# A nanobody interface with a Legionella Dot/Icm substrate

The site on this Dot/Icm secretion system substrate from Legionella moravica posed a problem of mixed chemistry. Its helices, strands and loops placed glutamates and lysines among aliphatic and aromatic side chains, and covering such a surface means displacing water from both oily and charged groups.

Target sequence: MPNKQISMEDYIKEIEKENEALPQMTDSETEFFKMKFSNHTLSYQYRLVNKRAFEINESMHTYLKNQLLSKICNSTAPEPTLARGFNLSFEYFDKNMKHITTILVKPSDCKLTE

Starting nanobody: QVQLQESGGGLVQAGGSLRLSCAASGRSSRPLNMGWFRQAPGKEREFVTAIKSIGGGTNYADSVKGRFTISRDNAKNTAYLQMNSLKPEDTAVYYCAGGYSPFLSDEDDYQYWGQGTQVTVSS

Co-folded model of the target and the binder:
């Protein structure tokens, strides 16, 4: 087969190497500080550097989830991690590292279009 | 914090090949994702291809699938775009992009951009 899948051991080692370059700001408000893989899920962990958890309400959590799903499921190209059968997890923490929300996306979460 | 520099552009006849390079430098010079966008005269900039550092995941615009191949050498902090079977429609300024978004296909997924390199495909 022309497509090589790396072993899970090597995949985890790559994640460890990428973590050596973190943290990185993805915009003026968001710090990407950790990647990890476990239980068939690739997790991205973010800190919102100017927010406290109490400032983020339920409607904002819903908005984030909908924006992520739209971007994952309706992009012009399939998301490669989901296409391989892995889950995506987007975990958000406040400026003091208090957990705000985790948004889990499974391959099945992208619905067939009517 | 990251500077990106494209190279390898030029003039080539239709059916020919070019290889573009994008070198990342700076304080933390290893973007999680690296990609290529292009802008033809009078058109909006469009996604071409991108590669994740982890797992080798790639994405290609339909117009370039099977002709273009993206790769990266993480030890050199460099991404490569091999462009084969070039068509006049591929004529554009090609921009390298680097970012830390988990997504590959939109301009907003990238925080760092090169200055662009011209690719011209003559008929």
């Amino acid at each position: 087969m022309p497509n090589k899948q790396i072993s899970m051991e090597d995949y985890i080692k790559e994640i460890e190497k990428e973590n050596e370059a973190l943290p990185q700001m993805t915009d003026s408000e968001t710090e990407f500080f950790k990647m990890k893989f476990s239980n068939h899920t690739l997790s991205y962990q973010y800190r919102l550097v100017n927010k406290r958890a109490f400032e983020i309400n339920e409607s904002m959590h819903t908005y984030l989830k909908n924006q992520l799903l739209s971007k994952i499921c309706n992009s012009t190209a399939p998301e490669p991690t989901l296409a391989r059968g892995f889950n995506l997890s987007f975990e958000y923490f406040d400026k003091n590292m208090k957990h705000i929300t985790t948004i889990l996306v499974k391959p099945s979460d992208c619905k067939l279009t009517e | 914090q990251v500077q990106l520099q494209e190279s390898g552009g030029g003039l080539v006849q239709a059916g020919g090949s070019l290889r573009l390079s994008c070198a990342a430098s700076g304080r933390s010079s290893r973007p999680l994702n690296m990609g290529w966008f292009r802008q033809a005269p009078g058109k909006e900039r469009e996604f071409v291809t991108a590669i994740k550092s982890i797992g080798g995941g790639t994405n290609y615009a339909d117009s370039v699938k099977g002709r273009f191949t993206i790769s990266r050498d993480n030890a050199k902090n460099t991404a490569y775009l091999q462009m084969n079977s070039l068509k006049p429609e591929d004529t554009a300024v090609y921009y390298c992009a680097g970012g830390y978004s988990p997504f590959l296909s939109d301009e907003d997924d990238y925080q760092y951009w090169g200055q662009g390199t011209q690719v011209t495909v003559s008929s």

All structures and binding effects described here were predicted by computation, and none was measured. Each round applied one or more swaps to the working design, the best nanobody up to that point. Residues are numbered sequentially along each chain, not by an antibody scheme.

## Around target E18 and K71

Round 1 introduced S53D in CDR2, which was predicted to impair binding. The serine had hydrogen-bonded to target E18 and rested against it, whereas the variant could not be placed reliably. Aspartate probably put a repelling negative charge where the glutamate had found a hydrogen-bond donor. S53 was retained.

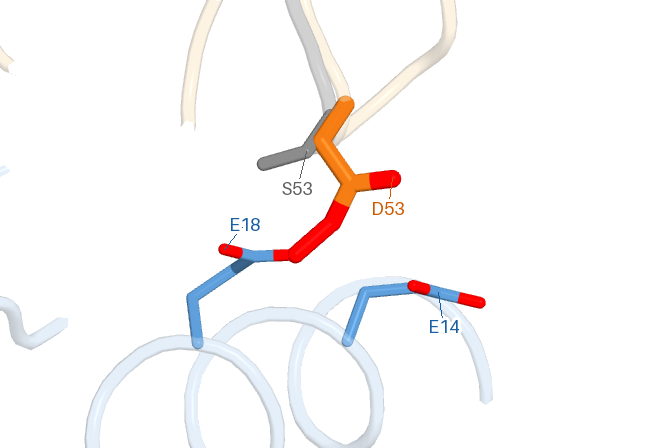
S53D near target E14 and E18, with the old side chain in gray, the new one in orange and target residues in blue. Throughout, dashed lines are the polar contacts of just the one model drawn; some don't hold up in repeat predictions, and the text doesn't count them.

In round 2, the neighboring swap I54W weakened the modelled interaction. Isoleucine had nestled among target Y11, E14, I15, E18 and M35, and no dependable binding geometry emerged with tryptophan. The indole may have been too bulky for this mostly helical patch, and the swap was dropped.

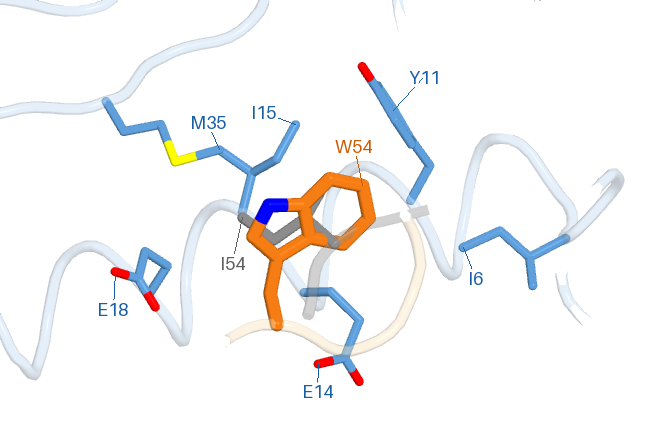
I54W among target I6, Y11, E14, I15, E18 and M35.

Round 3 made D109N in CDR3, and the predicted effect was strongly negative. Aspartate had formed a salt bridge with target K71, while the variant's placement was uncertain. Because asparagine keeps nearly the same shape without the charge, loss of that attraction was the likely cause. The working design stayed as it was.

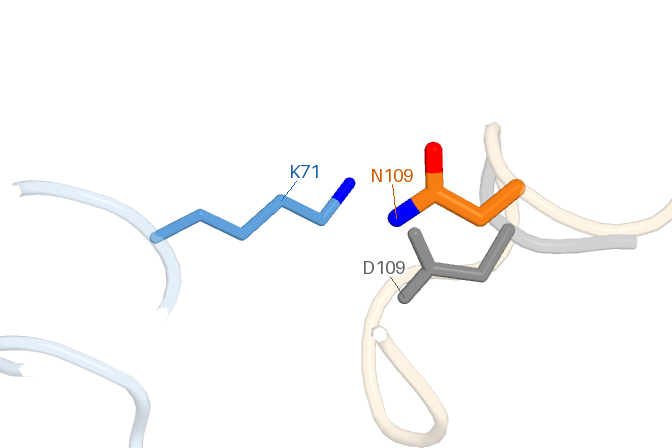
D109N beside target K71, with the variant laid onto the earlier design's pose.

## CDR1 and the target loop around T76

In round 4, P31L in CDR1 was predicted to improve binding. Proline had made no persistent target contact, and leucine only grazed target E18. Elsewhere, binder Y60 gained a backbone hydrogen bond to target T76. The local contact explained little, although releasing proline's backbone constraint may have let the nanobody settle differently. P31L entered the working design.

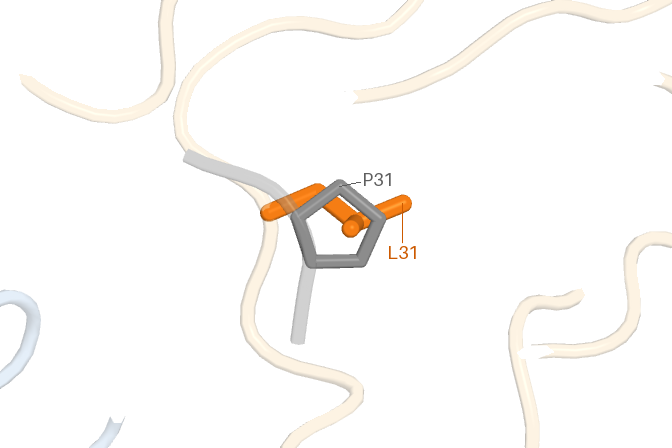
P31L, with no target residue close enough to be drawn.

Round 5 tested N59Q in CDR2 and left predicted binding essentially unchanged. Asparagine had hydrogen-bonded to target T76. The longer glutamine instead bonded to the backbone of target A77 and lay against A77 and P80, apparently an even trade along the same loop. N59 was kept.

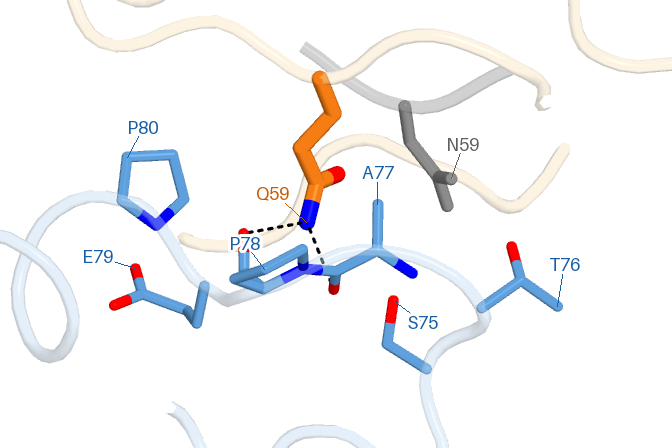
N59Q beside the target stretch from S75 to P80.

Round 6 combined L31I in CDR1 with Y100H in CDR3, and the modelled interaction became weaker. Isoleucine reached target E18 and A21, while histidine preserved tyrosine's contact with target Q24. New hydrogen bonds joined binder K52 to target Y44 and T81, and the backbone of binder G55 to target E14. However, binder R30 lost its salt bridges to target E14 and E18, and binder L32 lost contact with E18. Those losses may have outweighed the gains, but neither swap could be blamed alone. Both were discarded.

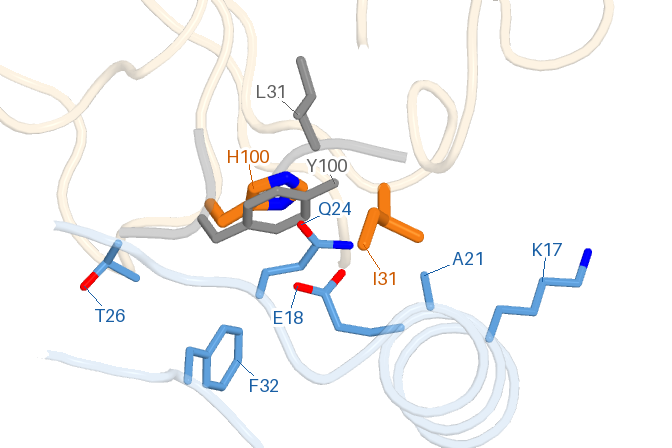
Y100H and L31I with target K17, E18, A21, Q24, T26 and F32.

## The target surface from Y11 to Q24

Round 7 paired I54L in CDR2 with Y100W in CDR3, with a positive predicted effect. Leucine kept isoleucine's contacts with target Y11, E14 and I15 but gave up E18 and M35. Tryptophan covered target A21 as well as Q24, which tyrosine had already touched. The broader ring plausibly helped, although the two contributions were not separated. Both swaps were carried forward.

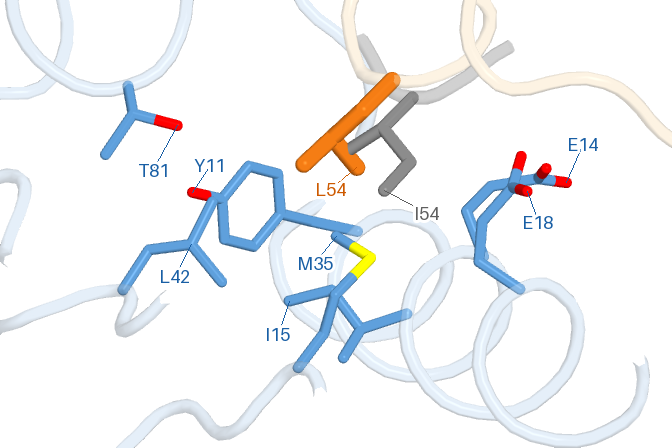
I54L among target Y11, E14, I15, E18, M35, L42 and T81.

W100L, in round 8, was predicted to impair binding. The smaller CDR3 side chain still met target Q24 but no longer reached A21, suggesting that a wide, flat ring spanned this surface better than a branched aliphatic group. W100 remained.

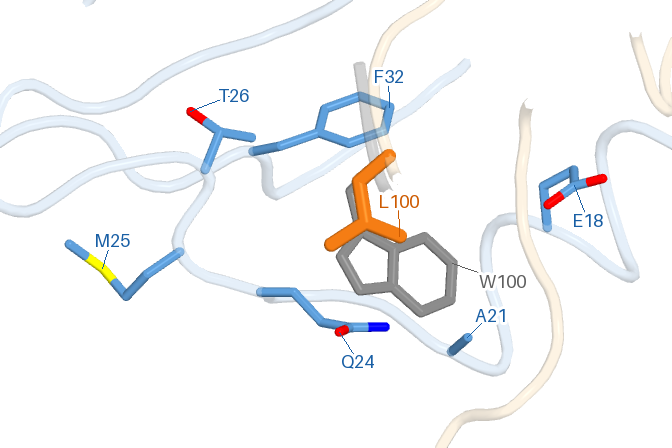
W100L near target A21, Q24, M25, T26 and F32.

## Nonpolar contacts across the three CDRs

Round 9 brought F103K and D109L together in CDR3, and the modelled interaction became much weaker. Phenylalanine had lain against target L68, K71, I72 and F90, and aspartate had paired with K71. The variant had no convincing bound arrangement. The swaps added a positive charge near a largely oily patch and removed the target lysine's acidic partner, and either change could have hurt. Neither was kept.

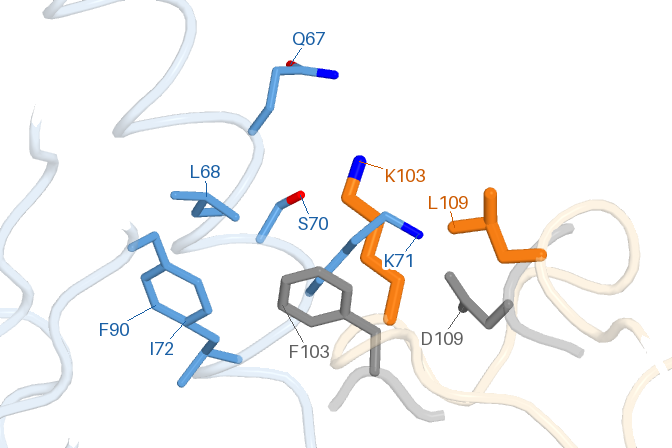
F103K and D109L near target L68, K71, I72 and F90, with the variant laid onto the earlier design's pose.

For L54V and N59F, made together in CDR2 in round 10, the predicted effect was negative. Valine added target E18 and M35 to leucine's contacts, and binder W100 gained target L22. Phenylalanine lay against target A77, E79 and P80, replacing asparagine's contact with S75 and its hydrogen bonds to T76. Losing polar bonds to this loop may have cost more than the new packing returned, though valine's share was unknown. The pair was set aside.

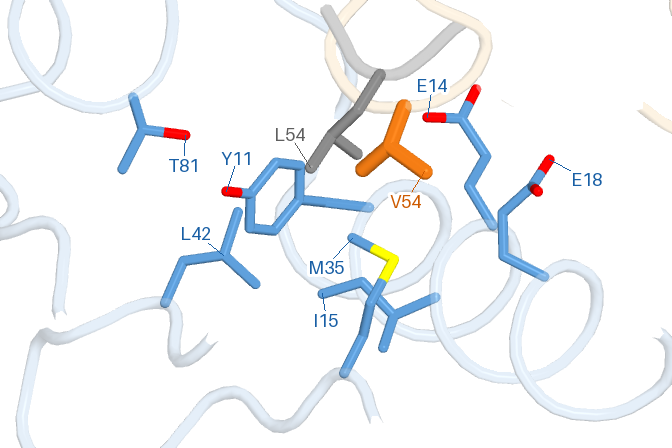
L54V with target Y11, E14, I15, E18, M35, L42 and T81.

Round 11 placed L32R in CDR1 and was predicted to impair binding severely. Leucine had rested on target E18 and F32, and with arginine the complex could not be modelled with confidence. Despite the nearby glutamate, a long, charged side chain probably fitted poorly against the target's aromatic ring. Binder L32 stayed.

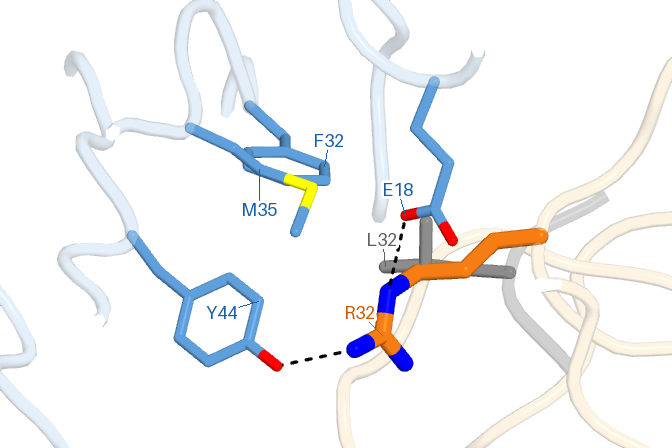
L32R beside target E18, F32, M35 and Y44.

In round 12, the CDR3 swaps F103Y and Q111M weakened the modelled interaction. Tyrosine retained phenylalanine's contacts with target L68, K71, I72 and F90. Methionine touched target M25, whereas glutamine had leaned on T26 and hydrogen-bonded to its backbone. The missing bond, a hydroxyl in nonpolar surroundings, or both could have been responsible. The working design did not change.

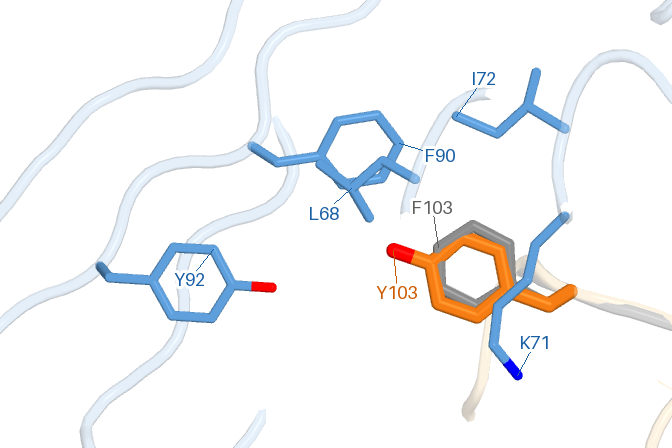
F103Y among target L68, K71, I72, F90 and Y92.

## CDR3 around target I72, and the edge of CDR2

Round 13 made P102F in CDR3, and the modelled interaction grew stronger. Proline had touched only target Y44, while phenylalanine also reached I72, E79, L88 and F90. Binder F103 gave up its own contact with target F90, and binder L54 gained target L42. The new ring appeared to fill a largely hydrophobic space that proline had left open. P102F joined the working design.

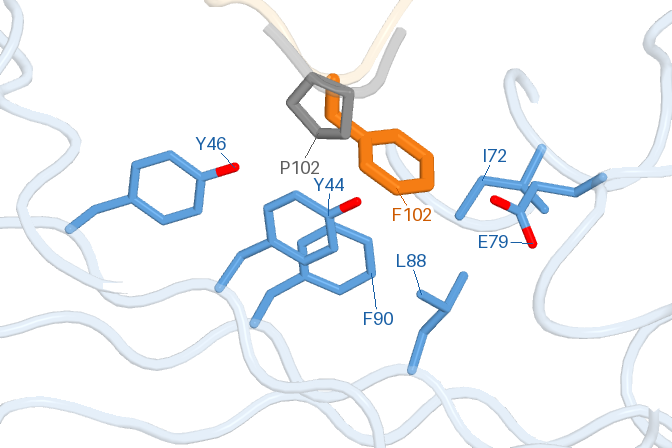
P102F among target Y44, Y46, I72, E79, L88 and F90.

The predicted effect of G56N, in CDR2 in round 14, was neutral. Neither residue engaged the target consistently, which probably explained the indifference, although binder K52 picked up a contact with target P80. Glycine was retained.

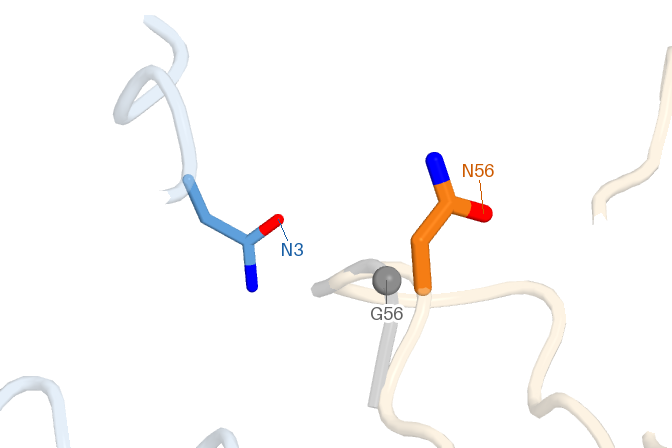
G56N with target N3.

Round 15 tested F103Y alone, and it was predicted to impair binding. This CDR3 ring still met target L68 and K71 but lost I72. The added hydroxyl may have been costly to remove from water on this patch, which would also fit round 12, where the ring's contacts persisted. F103 was kept.

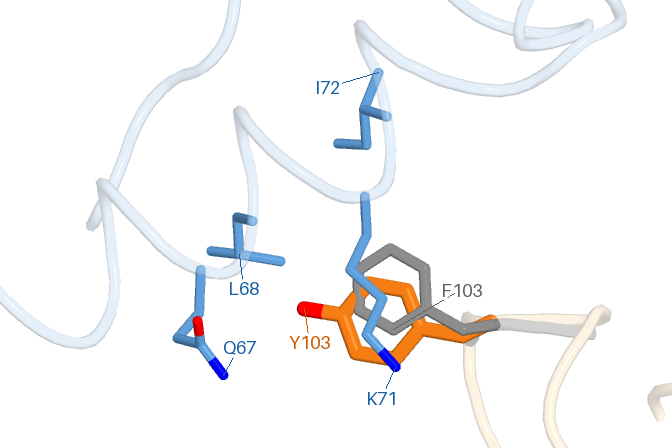
F103Y beside target Q67, L68, K71 and I72.

In round 16, the adjacent swap F102Y had a negative predicted effect. Tyrosine maintained the contacts with target Y44, I72, L88 and F90 and formed a hydrogen bond to E79, but binder K52 lost its salt bridge to that glutamate. The hydroxyl seemed to have displaced a more valuable partner. F102 remained.

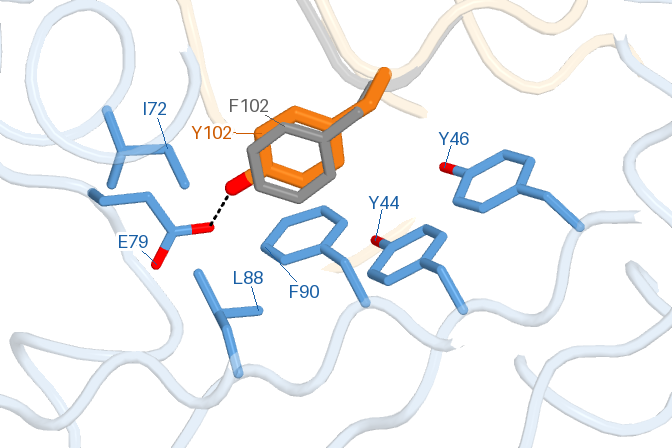
F102Y among target Y44, Y46, I72, E79, L88 and F90.

## The interface as a whole

The best design was the one reached in round 13. It carried P31L, I54L, Y100W and P102F, and its interface was modelled with confidence. Together, these swaps were predicted to improve binding greatly over the starting nanobody.

Final nanobody: QVQLQESGGGLVQAGGSLRLSCAASGRSSRLLNMGWFRQAPGKEREFVTAIKSLGGGTNYADSVKGRFTISRDNAKNTAYLQMNSLKPEDTAVYYCAGGWSFFLSDEDDYQYWGQGTQVTVSS

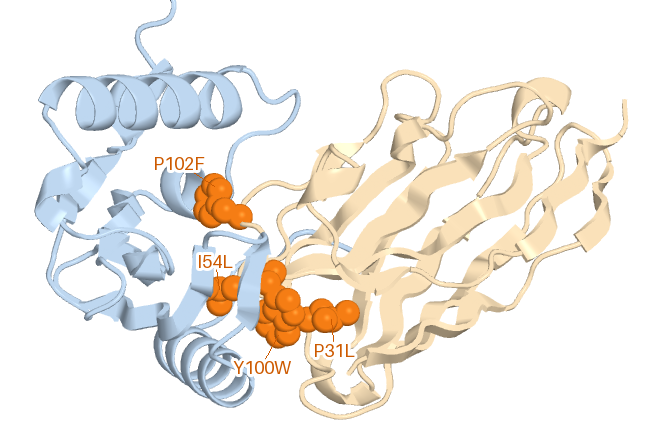
The final complex, with the target in pale blue, the binder in pale orange and side chains that differ from the start as orange spheres.

The predictions favored aromatic side chains in CDR3: W100 across target A21, L22, Q24 and F32, F102 against Y44, I72, L88 and F90, and F103 against L68, K71 and I72. They also favored medium-sized aliphatic residues at binder positions 32 and 54, and leucine over proline at 31, despite its minimal contact.

Polar partners surrounded this packing. Binder R30 paired with target E14 and E18, and binder K52 with target E79, while binder S53, N59 and Q111 hydrogen-bonded to target E18, T76 and the T26 backbone, respectively. An acid was favored at binder position 109, although its salt bridge to target K71 was not among the final model's contacts.

On the binder, the predictions argued against an acid at 53, tryptophan at 54, leucine at 100, arginine at 32 and ring hydroxyls at 102 or 103. Lysine at 103 was also suspect, though tested only in a pair. Overall, they favored extending nonpolar coverage of the target while preserving the salt bridges and hydrogen bonds around it.